Client: The site on bacterial V-type ATP synthase subunit F mixes greasy side chains with charged groups and exposed backbone. How does a binder cover the first while satisfying the rest?

The target sequence: MKIAIIGEKDAILGFSALGIETYPVTDAKEAGERLKNLTQNRDYATIYLTESLSSQIKELITELSDFSNIVVIPGRGESLGLARERLKKISEKALGTDVLSNEE

The starting 90-residue minibinder: SRAAEEIVRRWRQVEEALGLYLALVLQSDRPDPEELRRAQAIKADFAELGALVQKEYEKGNFDDPEIRRRIERRMRRLLRRILRELERLS

Consultant: This one uses three helices, whose hydrophobic and polar side chains meet the target's helices, strands and loops. All structures here are models, so every effect on binding is a prediction, not a measurement.

Client: The first trial is G50->A, in binder helix 2, where glycine has no stable target contact. What happens?

Consultant: Computed binding goes up, and this becomes the working design. Alanine grazes target M1 and A45, while binder A39 and A51 gain contacts with target L18 and M1, respectively. It probably steadies the helix and may fill a little space.

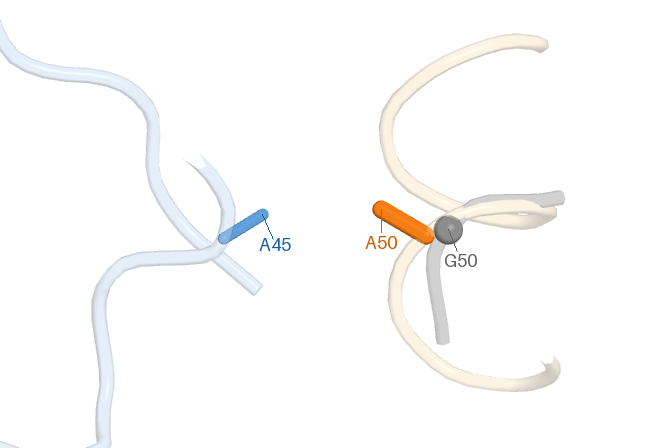
G50->A beside target A45, with the old side chain gray, the new one orange and target residues blue. These views use one predicted model apiece and draw its polar contacts as dashes; the description keeps to bonds found in a majority of the models.

Client: In helix 1, binder E16 touches target V71 and I90 and forms a salt bridge with R86. What about E16->Q?

Consultant: It scores level with the working design and is not kept. Glutamine retains the hydrophobic contacts and trades the bridge for a hydrogen bond to the backbone of target V72, perhaps an even exchange.

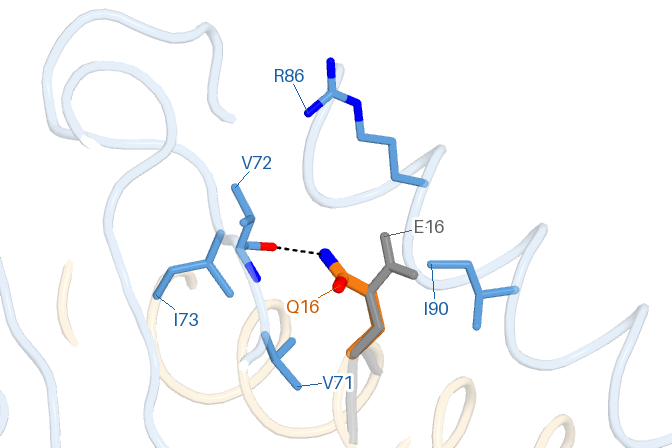
E16->Q with target V71, V72, R86 and I90.

Client: Binder L24, in helix 1, rests against target A83 and R84. How does L24->M fare?

Consultant: Computed binding goes down, so leucine stays. Methionine keeps both partners and adds target L80, so the contacts don't explain the drop. Its flexible chain may cost more to hold in place.

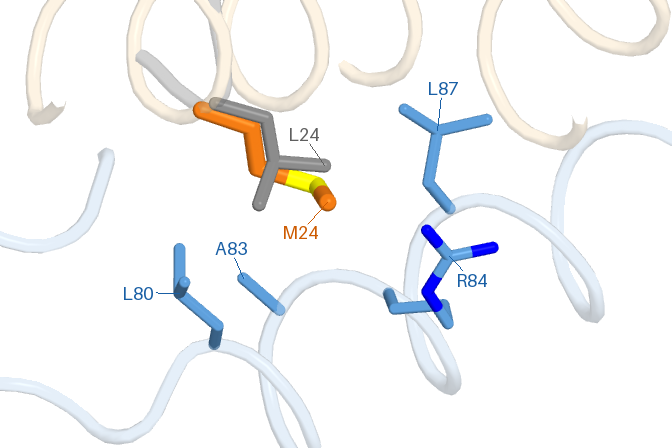
L24->M with target L80, A83, R84 and L87.

Client: And L24->A, replacing that same leucine?

Consultant: It scores below the working design and is dropped. Alanine loses target A83 and R84 and only brushes L80. Together, these mutations suggest that leucine's size and branched shape suit this spot.

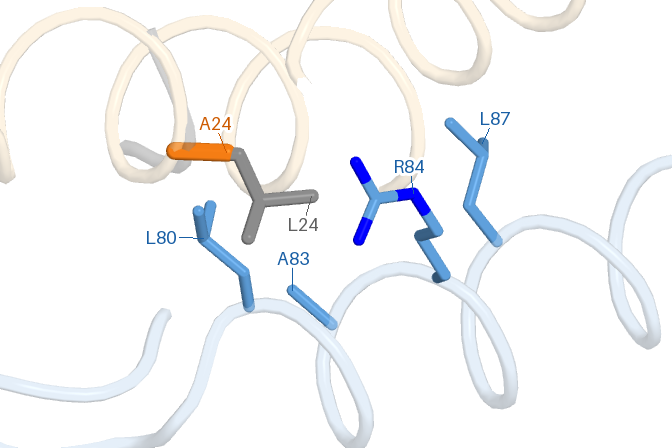
L24->A with target L80, A83, R84 and L87.

Client: Binder G19, in helix 1, hydrogen-bonds through its backbone to target Y48. What does G19->I do?

Consultant: Computed binding goes down sharply, and glycine stays. Isoleucine touches target I3, F15, Y48 and I73, but binder E15 loses its packing against target T46 and V71 and its backbone bond to Y48, making other contacts instead. The bulk probably forces a closely seated helix to shift.

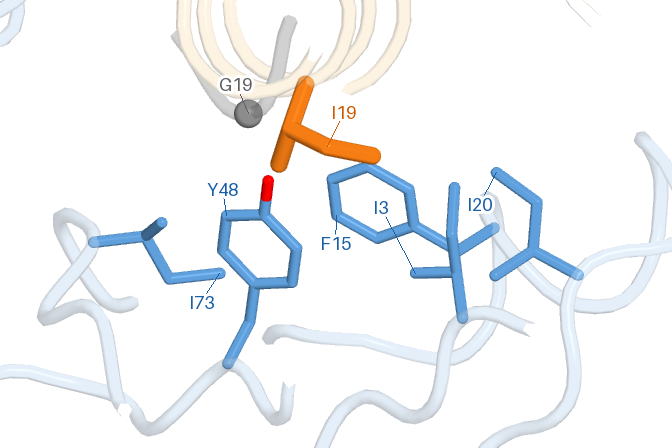
G19->I among target I3, F15, Y48 and I73.

Client: Binder Q40, in helix 2, lies against target L18. What about Q40->D?

Consultant: Computed binding holds steady, and glutamine is retained. The shorter aspartate hardly reaches target L18, suggesting that this contact contributes little.

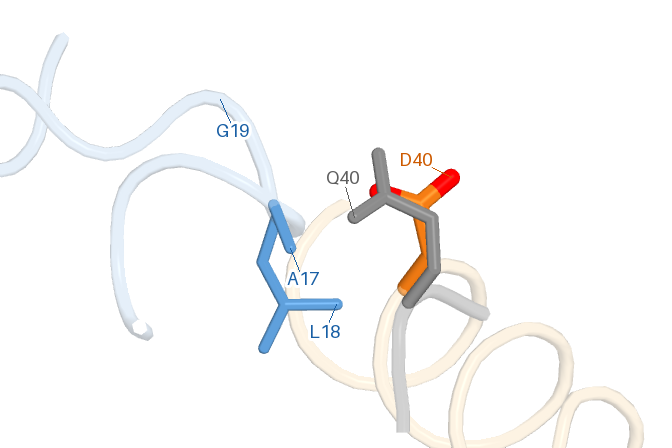
Q40->D near target A17, L18 and G19.

Client: Binder E15, in helix 1, hydrogen-bonds to target T46 and N69, touches V71, and bonds through its backbone to Y48. How does E15->K do?

Consultant: It scores above the working design and is carried forward alongside G50->A. Lysine hydrogen-bonds to the backbone of target A45, F67 and S68, keeping contact with T46, V71 and Y48. Its ammonium group can donate to backbone carbonyls, which glutamate's carboxylate cannot. That likely explains the gain, which comes even though binder E16 loses its bridge to target R86.

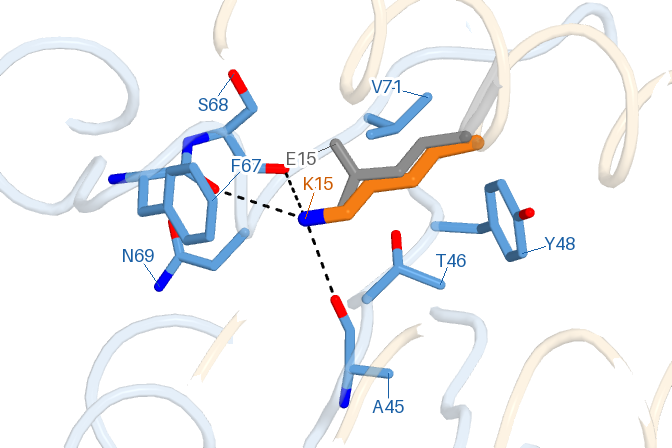
E15->K with target A45, T46, Y48, F67, S68 and N69.

Client: Binder L26, in helix 1, covers target G14, F15 and L18. What follows from L26->V?

Consultant: It scores about even with the new working design, so leucine remains. Valine reaches the same residues, so this patch apparently tolerates a smaller hydrophobic group.

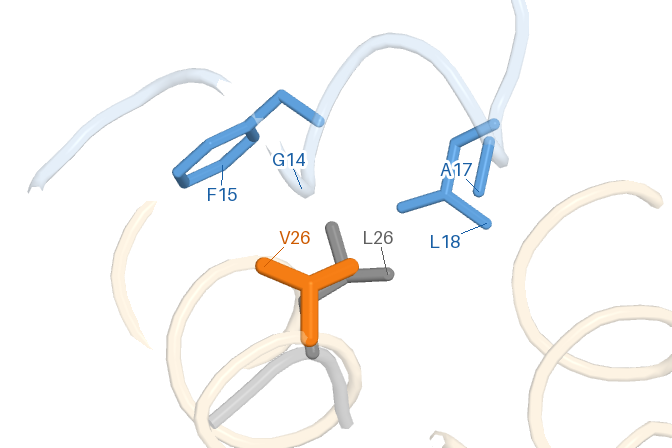
L26->V against target G14, F15 and L18.

Client: Binder Q13, also in helix 1, meets target I90 and A94. And Q13->L?

Consultant: Computed binding is essentially unchanged, and the mutation is left out. Leucine adds contact with target K93, but binder R9 now sits near that like charge, possibly offsetting any benefit.

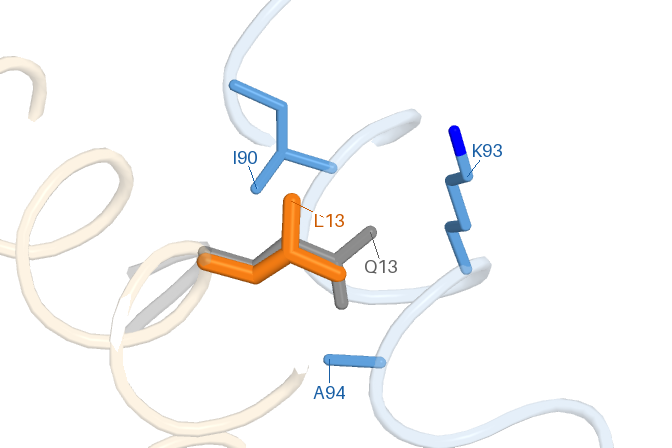
Q13->L with target I90, K93 and A94.

Client: In helix 2, binder Q54 touches target M1 and F67. What about Q54->E?

Consultant: It roughly ties the working design and is not adopted. Glutamate keeps both contacts, suggesting that shape matters more than charge here.

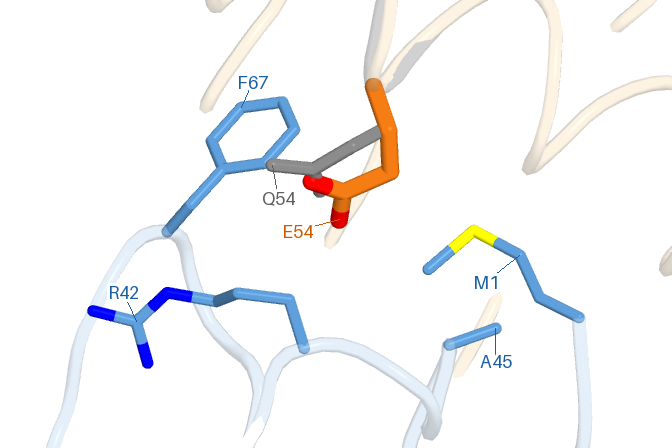
Q54->E near target M1, R42 and F67.

Client: With lysine at position 15, binder E16 touches target V71 and I90 without a salt bridge. How does E16->Q fare in this setting?

Consultant: Computed binding again stays level, and glutamate remains. Glutamine has the same partners, so the charge looks dispensable in both backgrounds.

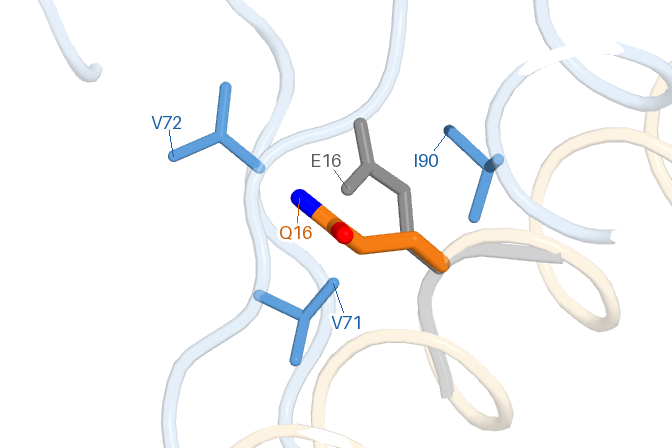
E16->Q with target V71, V72 and I90.

Client: Binder K43, in helix 2, lies along target I3, L18 and I20 and hydrogen-bonds to the L18 backbone. What does K43->R do?

Consultant: It scores on a par with the working design, which keeps lysine. Arginine preserves that bond and touches target I3, G19 and I20. Either long chain tipped with a donor seems to serve.

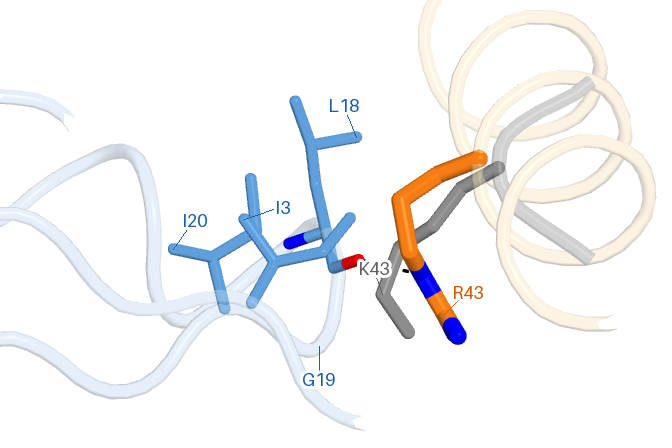
K43->R with target I3, L18, G19 and I20.

Client: In helix 3, binder L79 sits against target S91 and L95. And L79->I?

Consultant: Computed binding hardly moves, so leucine stays. Isoleucine adds target A94, while binder L83 loses contact with target K88 and binder R76 loses its bond to the target L95 backbone. These shifts may cancel.

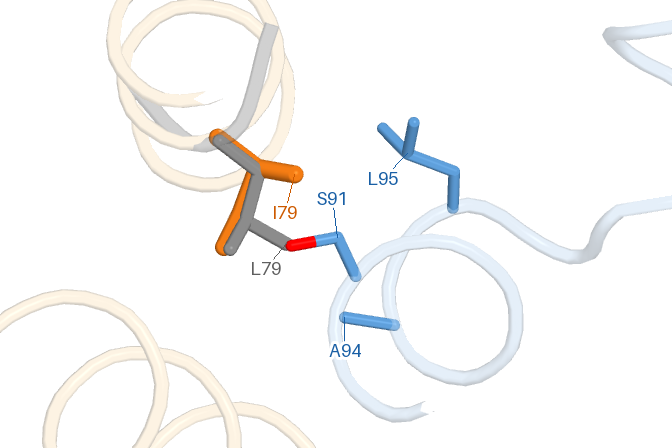
L79->I against target S91, A94 and L95.

Client: Binder E6, early in helix 1, has no lasting target contact. What about E6->A?

Consultant: It scores about the same and is set aside. Alanine finds no stable partner either, probably because the position lies outside the interface.

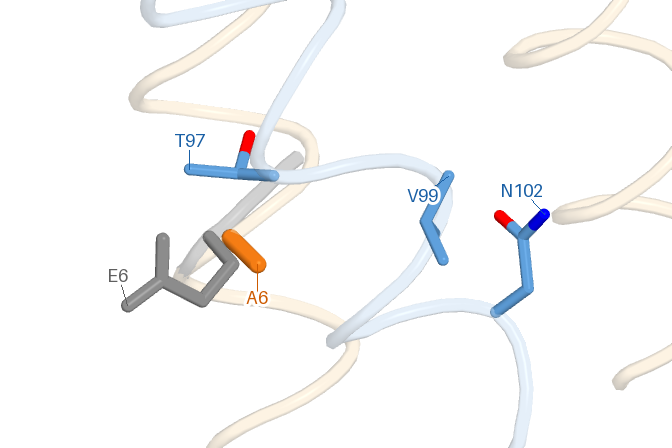
E6->A with target T97, V99 and N102.

Client: Binder L89, at the end of helix 3, just grazes target R84. How does L89->I do?

Consultant: Computed binding is flat, and leucine is retained. Isoleucine hydrogen-bonds to target R84 through its own backbone, so the side chain probably matters little.

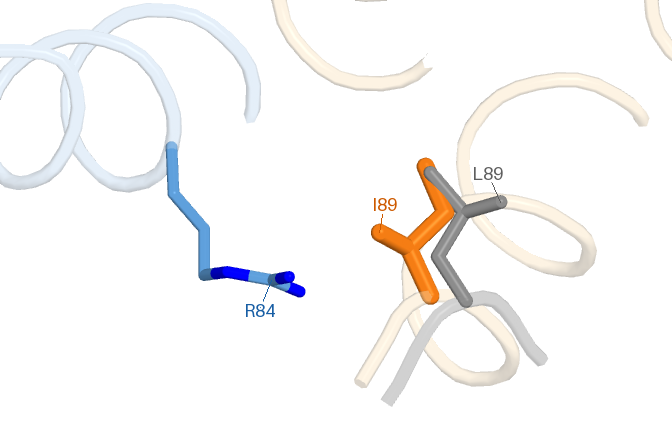
L89->I beside target R84.

Client: Binder R2, at the start of helix 1, has no consistent target partner. What happens with R2->W?

Consultant: It scores level with the working design and is not taken up. Tryptophan also makes no stable contact, so its ring presumably has nothing to bury against.

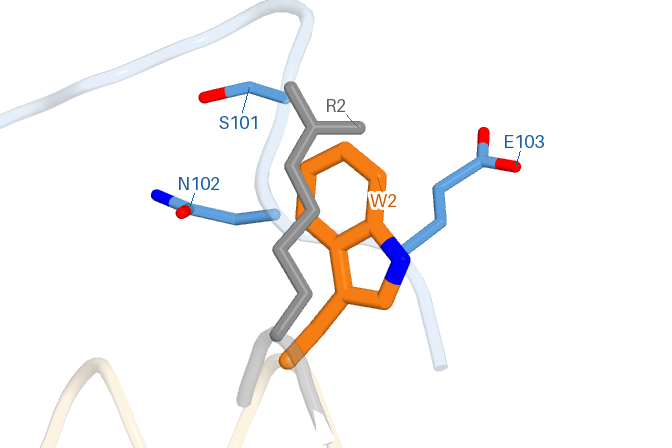
R2->W with target S101, N102 and E103.

Client: Binder E72, in helix 3, makes no sustained contact with the target. And E72->F?

Consultant: Computed binding shows no real change, and glutamate stays. Phenylalanine only skims target D98, an unlikely partner for a greasy ring.

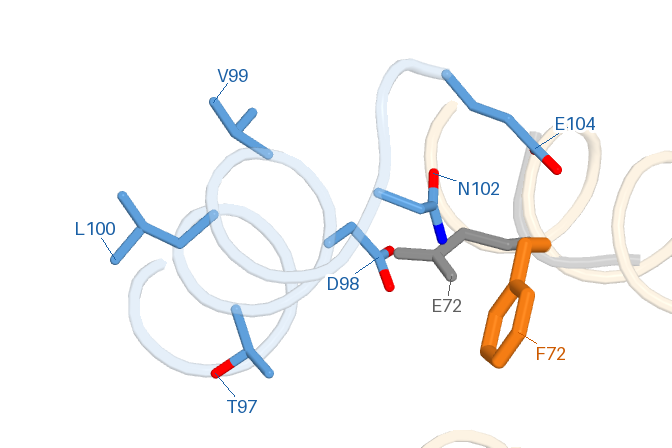
E72->F near target T97, D98, V99 and L100.

Client: Which design comes out best overall?

Consultant: The one with G50->A + E15->K, whose computed binding is far above the start's and whose interface is predicted with confidence.

Its sequence: SRAAEEIVRRWRQVKEALGLYLALVLQSDRPDPEELRRAQAIKADFAELAALVQKEYEKGNFDDPEIRRRIERRMRRLLRRILRELERLS

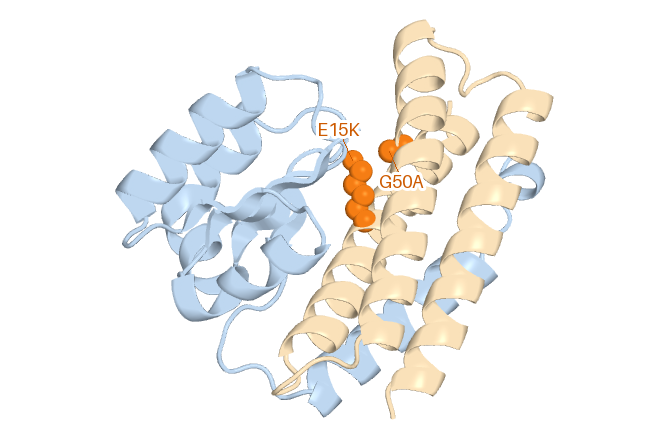
The final complex, with the target pale blue, the binder pale orange and the side chains from G50->A + E15->K as orange spheres.

Client: So what does this target want from a binder?

Consultant: The predictions favor a closely seated helix 1, with glycine at binder position 19 against target Y48, lysine at 15 donating hydrogen bonds to target loop backbone, and leucine at 24 against target A83 and R84. In helix 2, they favor alanine over glycine at 50 and accept lysine or arginine at 43.

Hydrophobic contacts make up much of the remaining modeled interface. Binder L22 and L26 cover target L18, while binder V8, W11, V53, Y57 and F62 surround target F67. Binder L20, L79, I82, L83 and L86 line the target helix from A83 to L95. Most of these are never varied, so their importance is inferred from structure, though similar hydrophobic residues are tolerated at 26 and 79.

The predictions argue against bulk at binder position 19 and against methionine or alanine at 24, and they show no gain from the peripheral mutations tried. Extra contacts alone are a poor guide: they seem to help when the side chain fits the space and suits its partner's chemistry.